The target is NADH-quinone oxidoreductase subunit C from bacteria, and the binder is a 68-residue miniprotein.

Target sequence: MADTTHTMNEALSPIIDELKAKFGENIQDVSTFRDDTIVKVSREAIVEIVTYLRDNTTVPFPLCEDVFGIDTFERKNRFQVNYHFWSVEKKVRIHLKVEVDERDPHLPSIVGVFPGANWYEREAYDMIGVFFDNHPDHRRAYMPEDYEYYPLRKDFPMMGVPGSIPLPKRS

Starting design, the first template: MDDVLIERPIRSEDRIIYILRLPRNSEETRARLIRRVRREYPGADLQFYPGSDGTLLVIVMPREEDLR

Structure prediction before any mutation:
């Protein structure tokens, strides 16, 4: 009978233990969601942590598959930046999450470690309005540069969806 | 989709969002996309933005109850 419970991928246990040992309190939580192991990390340590994952000799993560922003609409730490890293050798994904507060929605860019994150960080900026410090080309990905809103924020529809083409009437 | 230049899913714990780029910003293209999206996600919110090059940017936000 197949086990339907979501547990941490055993291939990740060594790297999770290493992260906790090396980064201490900067590893804020480890959880599982669906097939992903999610590691919540402080924004101050994100660059060092992803460097460690890239250069790890036991479970290396040479690929940054995704970076995306999420608006949780929580009163504190409203925004999340989520990262997917892939280990080709071990065929496993690790998910990092950084929480930032809307009163100071900044975190370091990881483009210096993973150049492939360049476009994804611009997308998160454009859609959610988090700012990536030291990004080499920090500009909107989709919307015009002078657009004043962030379309994927949960409160954006209440602003009347500025600049959109009106939908045809539902029939 | 045959006429989609870019399809970008963003998946979170409680929803998925699709960002689409289509090659033409026409009433027919918009109507066709609305019908296709509503067939799969009847209650989805759609937003259309014109691109500077005649393309169409579309944000599709299915409702949570429509996800399976």
């Amino acid at each position: 009978m197949a086990d339907t419970t979501h547990t941490m991928n055993e291939a990740l246990s060594p790297i999770i233990d290493e992260l906790k040992a090396k980064f201490g309190e900067n590893i804020q939580d480890v959880s599982t969601f669906r097939d992903d192991t999610i590691v919540k990390v402080s924004r101050e340590a994100i660059v060092e942590i992803v460097t460690y994952l890239r250069d790890n000799t036991t479970v290396p993560f040479p690929l940054c598959e995704d970076v995306f922003g999420i608006d949780t609409f929580e009163r504190k730490n409203r925004f999340q930046v989520n990262y997917h890293f892939w280990s080709v050798e071990k065929k496993v994904r690790i998910h990092l999450k950084v929480e930032v507060d809307e009163r100071d929605p900044h975190l370091p860019s990881i483009v210096g470690v993973f150049p492939g994150a360049n476009w994804y960080e611009r997308e998160a900026y454009d859609m959610i309005g988090v700012f990536f410090d030291n990004h080499p080309d920090h500009r909107r990905a989709y919307m015009p540069e002078d657009y004043e809103y962030y379309p994927l924020r949960k409160d954006f529809p209440m602003m009347g969806v500025p600049g959109s083409i009106p939908l045809p009437k539902r029939s | 989709m045959d006429d989609v230049l870019i399809e970008r899913p963003i998946r979170s714990e409680d929803r998925i969002i699709y960002i689409l780029r289509l090659p033409r910003n026409s009433e027919e293209t918009r109507a066709r996309l609305i019908r296709r999206v509503r067939r799969e996600y009847p209650g989805a919110d759609l937003q259309f933005y014109p691109g500077s090059d005649g393309t169409l940017l579309v944000i599709v936000m299915p409702r949570e109850e429509d996800l399976r």

Structures and outcomes alike are computed predictions, and none has been checked by experiment.

The first mutant carries the single substitution I10V, in strand 1 of the binder, and it underperforms the template by a wide margin in silico. In the template, Ile10 rests against the target's Phe68. Val10 instead meets the target's Glu123, Met127 and Leu152, and the whole binder shifts in the model. Arg8 of the binder also loses its hydrogen bond to the backbone of the target's Val67. Valine is smaller than isoleucine, so it may fill this spot less well. The starting design remains the template.

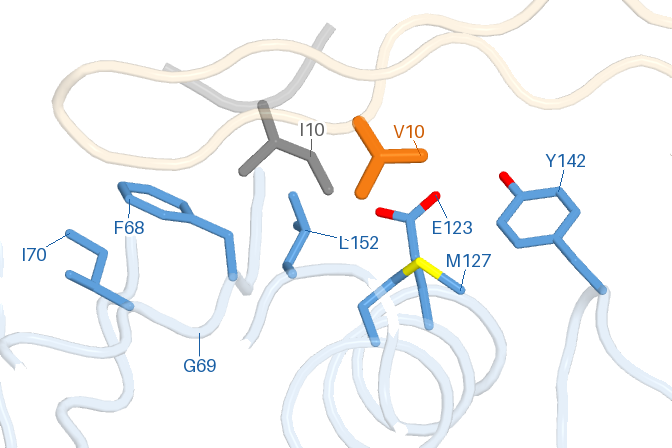
The substitution I10V, with the old side chain in gray, the new one in orange and target residues including Phe68, Glu123, Met127 and Leu152 in blue. In every panel, a dashed line is a polar contact in that particular model; the text goes by what most predictions agree on, which may be fewer bonds.

The next mutant combines R8I in strand 1 with R38Q in helix 1, and computed binding goes down sharply. Arg8 forms salt bridges with the target's Asp66 and Glu123, bonds to the backbone of Val67 and lies against Tyr120. Ile8 has only the target's Tyr142 for company, in a shifted pose. Arg38 sits near a like charge, the target's Arg170, whereas Gln38 finds no lasting contact. An uncharged isoleucine cannot pair with the two acids, which probably contributes, though the pair of substitutions is not separated. The template stays as it is.

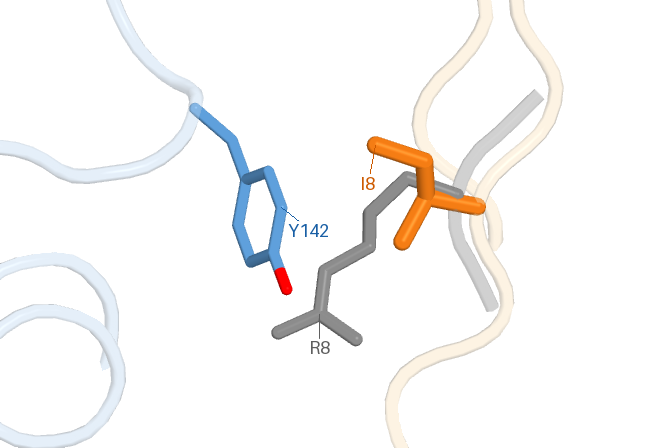
The substitution R8I near the target's Tyr142, with the old binder laid onto the new pose.

R21L, in strand 2, and Q47R, in strand 3, come together in the following mutant, which is predicted to be advantageous. Arg21 only grazes the target's Tyr142, while Leu21 sits firmly against it. At position 47, contact moves from the target's Val161 to Pro157. Elsewhere, the binder's Ile6 reaches Tyr142 and Ser52 gains a backbone-to-backbone hydrogen bond with it, but Phe48 loses Ile165. A nonpolar leucine plausibly suits the tyrosine ring better than a loosely placed arginine, although the shares of the two substitutions remain unknown. Both are carried forward, and this mutant becomes the template.

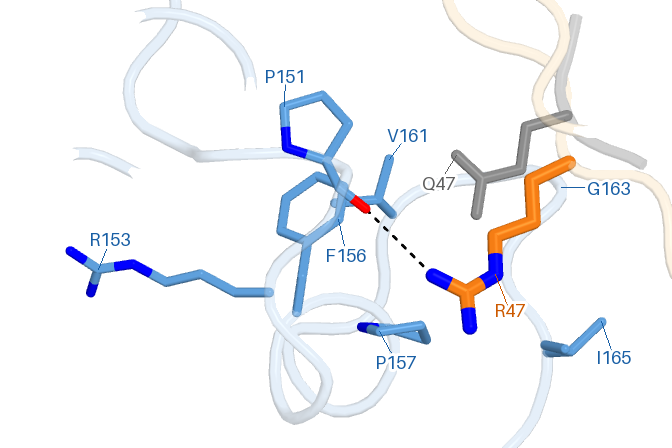
The substitution Q47R, with target residues including Pro151, Arg153, Pro157 and Val161.

On this new template, a mutant pairs R8K with E13D, the latter in the loop after strand 1. It is predicted to be severely damaging. Arg8 still holds Asp66 and Glu123 in the template, and Glu13 touches the target's Phe33 and forms a salt bridge with Lys97. For the mutant, the prediction settles on no trustworthy arrangement of the two chains, so its contacts cannot be read and the loss cannot be assigned to either substitution. The template is unchanged.

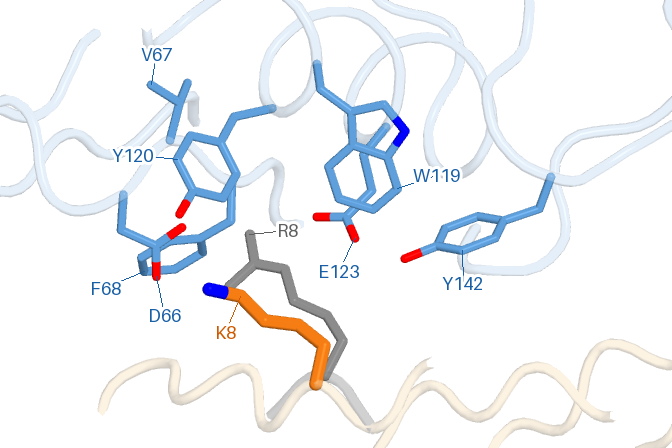
The substitution R8K, laid onto the earlier design's pose, with target residues including Asp66, Val67, Tyr120 and Glu123.

R8K is then made alone, and it underperforms the template in silico, though less drastically than the double mutant. Lys8 keeps the salt bridges to the target's Asp66 and Glu123 and the hydrogen bond to the backbone of Val67. What disappears is the contact with Tyr120. The positive charge is therefore not the whole story: arginine's broad, flat end group may suit the tyrosine ring better than lysine's smaller amine. Arg8 stays in the template.

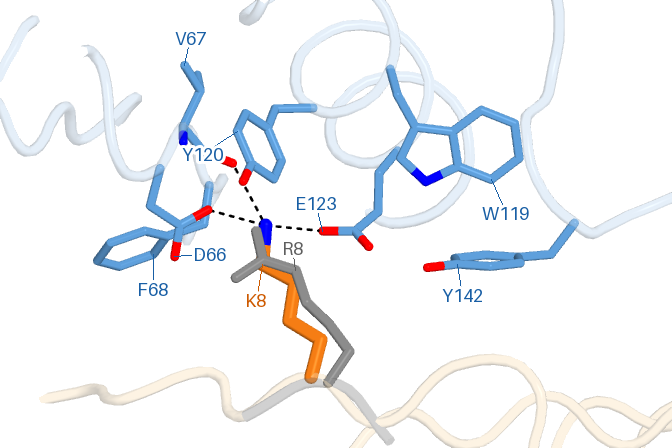
The substitution R8K in the template's interface, with target residues including Asp66, Val67, Tyr120 and Glu123.

The mutant with I10V and E13L together falls far below the template in computed binding. Val10 stays against the target's Phe68 this time, as Ile10 does. Leu13 keeps only a faint touch on Phe33 and gives up the salt bridge with Lys97; the binder's Ile17 also loses its contact with Leu152. A nonpolar leucine cannot answer the lysine's charge, which may matter here, but the two substitutions are not told apart. Neither is kept.

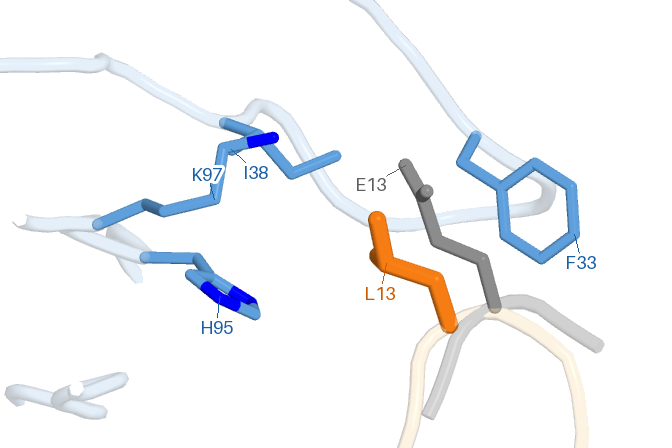
The substitution E13L, with the target's Phe33, Ile38, His95 and Lys97.

E13L returns in another mutant, now beside I19V in strand 2, and the prediction is again strongly damaging. In the template, Ile19 lies among the target's Met127, Tyr142 and Leu152, while Glu13 pairs with Lys97. The mutant yields no dependable model of the complex, so there are no contacts from which to explain the drop or divide it between the two positions. The template stands.

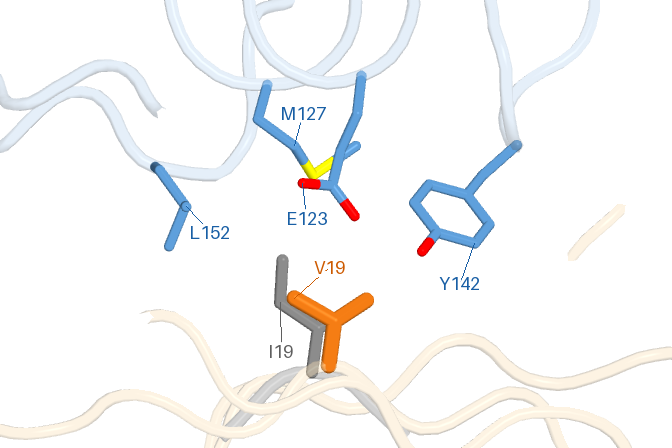
The substitution I19V, with the target's Glu123, Met127, Tyr142 and Leu152.

The mutant R11F replaces a charged residue of strand 1 with an aromatic one, and it outperforms the template in silico. The direct contacts hardly account for this, since Arg11 and Phe11 alike make only slight contact with the target's Phe68. The visible gains lie in strand 3: the Arg47 side chain hydrogen-bonds to the backbone of Arg153, that of Tyr49 does the same with Pro151, and Phe48 regains Ile165. Ile17 loses Leu152. How position 11 would bring this about is not clear. Phe11 is carried forward in the new template.

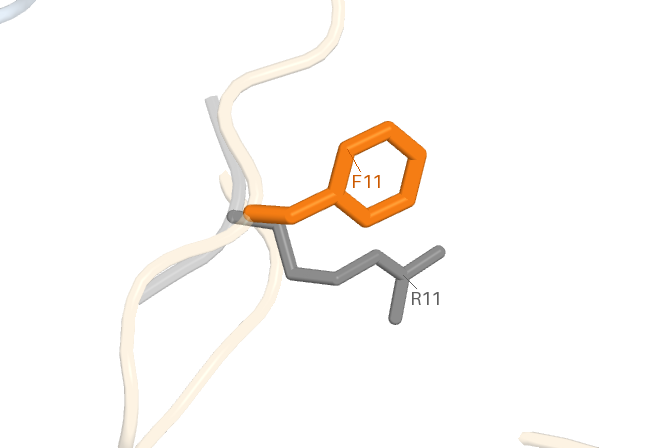
The substitution R11F, with no target residue close enough to be drawn.

F48H in strand 3 and I59M in strand 4 make up the next mutant, for which computed binding goes down steeply. Phe48 rests on the target's Ile165 and Leu167 and shares a backbone-to-backbone hydrogen bond with Ile165. His48 keeps both neighbors, adds Pro166, and bonds through its side chain to the backbone of Ile165 and Leu167. Met59 keeps Leu152 and adds Pro151. These local contacts do not explain the result, though Ser12 and Glu13 of the binder lose theirs with Ile70, Phe33 and Ile38. Perhaps the more polar histidine is less at home beside nonpolar residues. The template keeps Phe48 and Ile59.

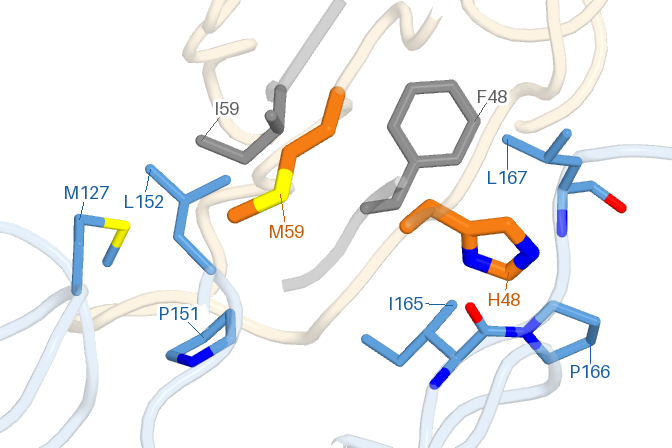
The substitutions F48H and I59M, with the target's Met127, Pro151, Leu152, Ile165, Pro166 and Leu167.

With E13I alone, the mutant is predicted to be heavily damaging. Ile13 still touches the target's Phe33 and Ile38, just as Glu13 does, but the salt bridge with Lys97 is gone. That makes the missing negative charge a likely part of the cause. Contacts farther away weaken too, including Leu21 with Tyr142 and the backbone bond between Phe48 and Ile165. Glu13 remains.

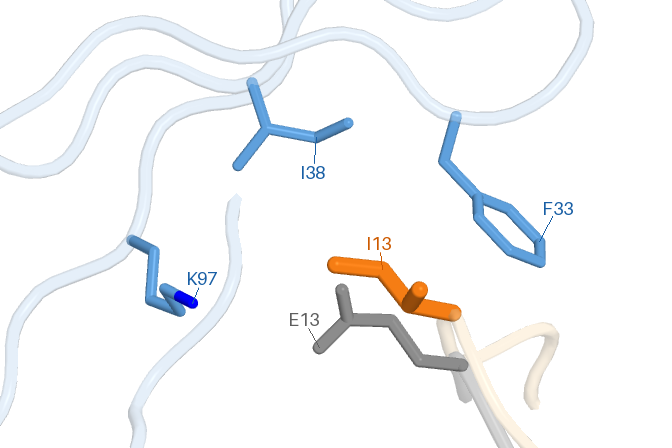
The substitution E13I, with the target's Phe33, Ile38 and Lys97.

S12D in strand 1 and Y49D in strand 3 are combined next, and the mutant underperforms the template. Asp12 keeps its contact with the target's Ile70 and gains a salt bridge with Lys154. Tyr49, by contrast, reaches Met143, Tyr147, Pro151, Gly163 and Ser164 in the template, and Asp49 is left with Phe156 alone. A small, charged aspartate cannot cover the area of a tyrosine ring, a plausible reason for the loss, although the substitutions are not tested apart. Neither enters the template.

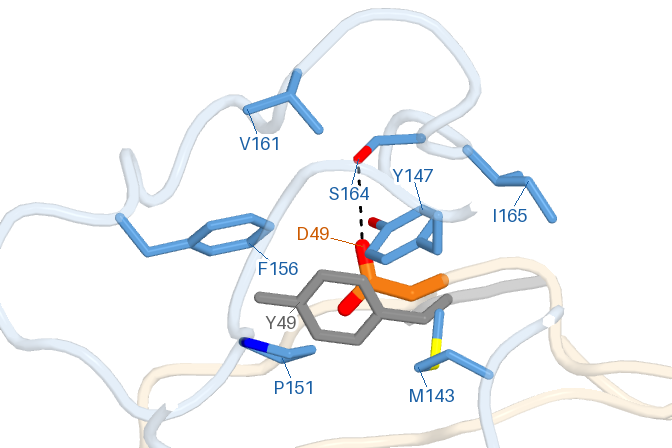
The substitution Y49D, with target residues including Met143, Tyr147, Pro151, Phe156 and Ser164.

The mutant with D14Q, in the loop, and P50A, in strand 3, is predicted to be tolerated, scarcely differing from the template. Asp14 has no lasting contact, whereas Gln14 reaches the target's Ile70. Pro50 sits against Tyr147 and Ile165; Ala50 gives these up and forms a backbone-to-backbone hydrogen bond with Gly163. Gains and losses may simply offset each other. With no improvement, the template is retained.

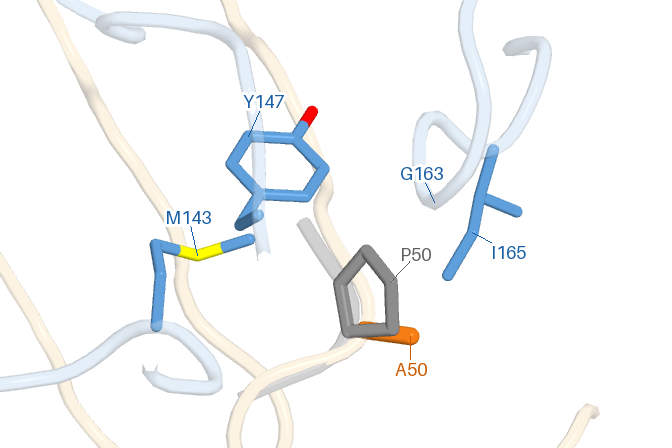
The substitution P50A, with the target's Met143, Tyr147, Gly163 and Ile165.

I10L in strand 1 and I34W in helix 1 form a mutant whose computed binding goes down. Leu10 stays on the target's Phe68. Trp34 keeps Pro168 and adds Leu167 and Arg170, yet this wider contact brings no predicted benefit. Meanwhile, Arg47 loses Val161, Phe48 loses Ile165, and Pro50 trades Tyr147 for Gly163. The bulk of tryptophan may disturb its surroundings, but Leu10 could equally be responsible. Both isoleucines stay in the template.

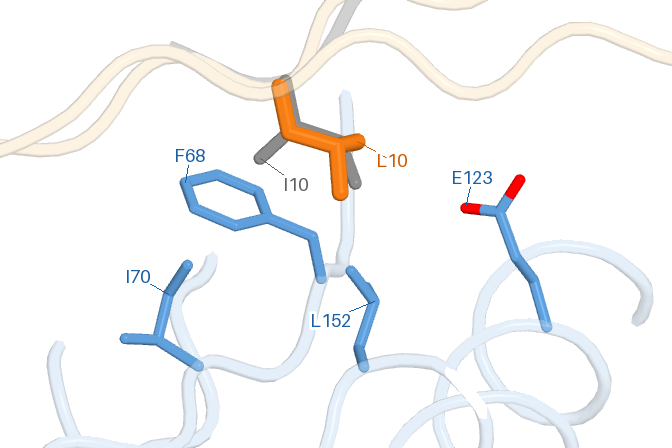
The substitution I10L, with the target's Phe68, Ile70, Glu123 and Leu152.

E13D, now tested by itself, is predicted to be damaging, though less so than E13I. Asp13 keeps the negative charge but only skims the target's Phe33, without the salt bridge to Lys97 or the contact with Ile38. Its side chain is shorter than glutamate's, which probably leaves it out of reach. Arg47 also loses its hydrogen bonds to the backbone of Pro151 and Arg153. The template keeps Glu13.

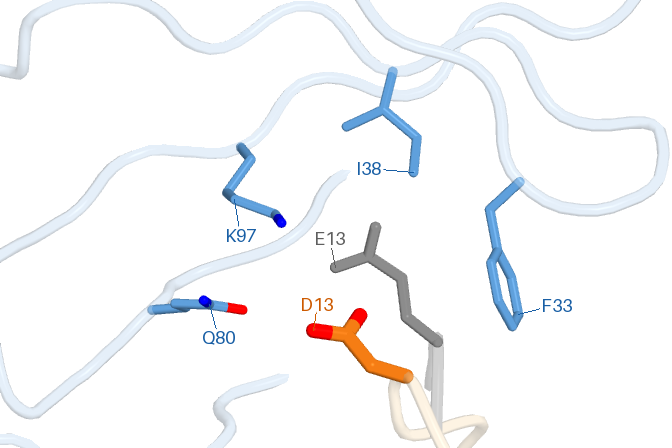
The substitution E13D, with the target's Phe33, Ile38, Gln80 and Lys97.

In the mutant L57A, a strand 4 residue is cut back, and computed binding falls a long way. Leu57 nestles among the target's Met127, Tyr142, Met143 and Pro151; Ala57 retains only a trace of contact with Met143. Alanine is probably too small to fill the space. Side-chain hydrogen bonds from Arg47 to Arg153 and from Tyr49 to Pro151 vanish as well. Leu57 is kept.

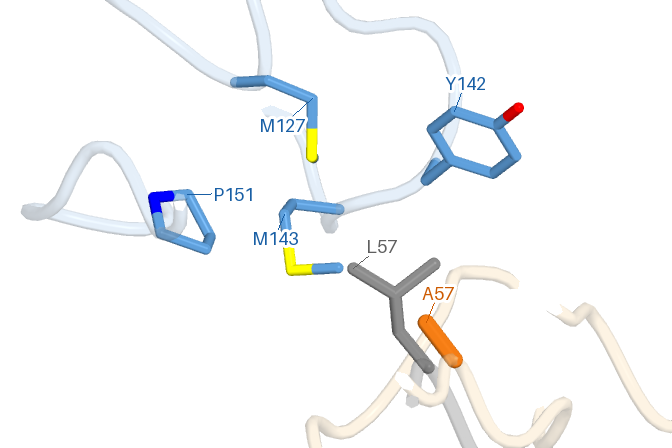
The substitution L57A, with the target's Met127, Tyr142, Met143 and Pro151.

R8K is made once more, this time on the template that contains Phe11, and the mutant is predicted to be strongly damaging, a larger drop than on the earlier template. Lys8 again holds Asp66, Glu123 and the backbone of Val67, and again misses Tyr120. Here Glu13 also loses its contacts with the target's Phe33 and Ile38. The poorer match between lysine and the tyrosine ring remains a reasonable inference, but the contacts do not show why the penalty grows. Arg8 stays.

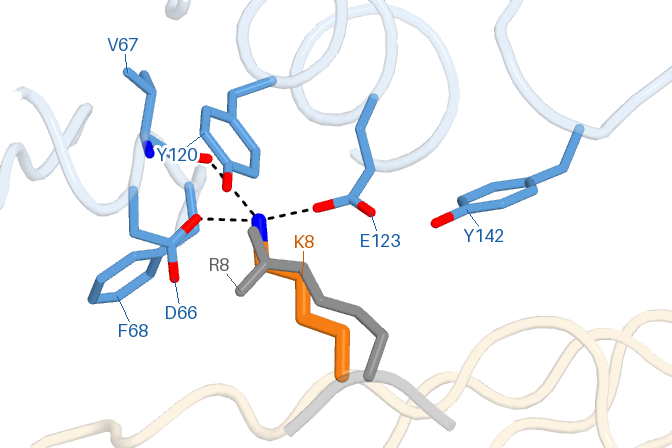
The substitution R8K in the template containing Phe11, with target residues including Asp66, Val67, Tyr120 and Glu123.

The best design overall is thus the template with R11F, R21L and Q47R, predicted to be far better than the starting design.

Final design: MDDVLIERPIFSEDRIIYILLLPRNSEETRARLIRRVRREYPGADLRFYPGSDGTLLVIVMPREEDLR

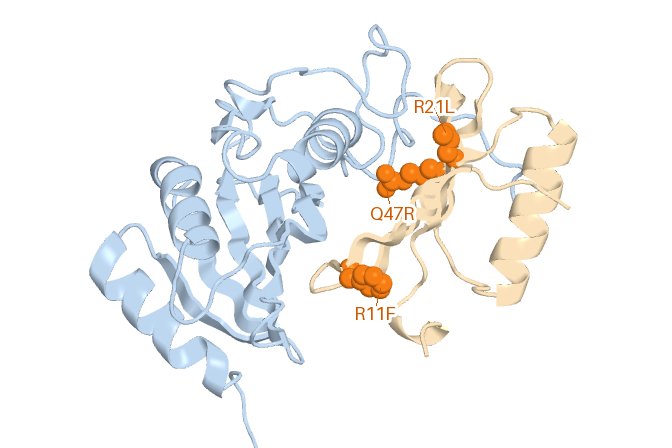
The whole final complex, with the target in pale blue, the binder in pale orange and the side chains that differ from the start as orange spheres.

Taken together, the predictions favor a binder that pairs well-placed charges with snug nonpolar contacts. Position 8 wants arginine, facing Asp66, Glu123 and Tyr120 of the target; lysine keeps the charge pairing and still loses out both times it is tested alone. Position 13 wants glutamate, long enough to reach Lys97 and negative enough to pair with it: aspartate and isoleucine each do worse alone, and leucine appears only in poor combinations.

Among the nonpolar positions, 57 needs a side chain with the bulk of leucine between Met127, Tyr142, Met143 and Pro151, and alanine should be avoided. Position 10 favors isoleucine against Phe68; valine is costly alone, while leucine is tested only alongside Trp34. Phenylalanine at 11 is favored over arginine, for reasons the contacts leave open. Leu21 beside Tyr142 and Arg47 near Pro151, Arg153 and Val161 are favored as a pair.

Other lessons are more tentative, because the substitutions came in pairs. Keeping Tyr49 and Phe48 against the loops around Pro151 and Ile165 looks prudent, as does keeping Ile19 and Ile59. Positions 14 and 50 appear more forgiving. Extra contacts alone are a poor guide, as the mutants with Trp34 and with His48 and Met59 show.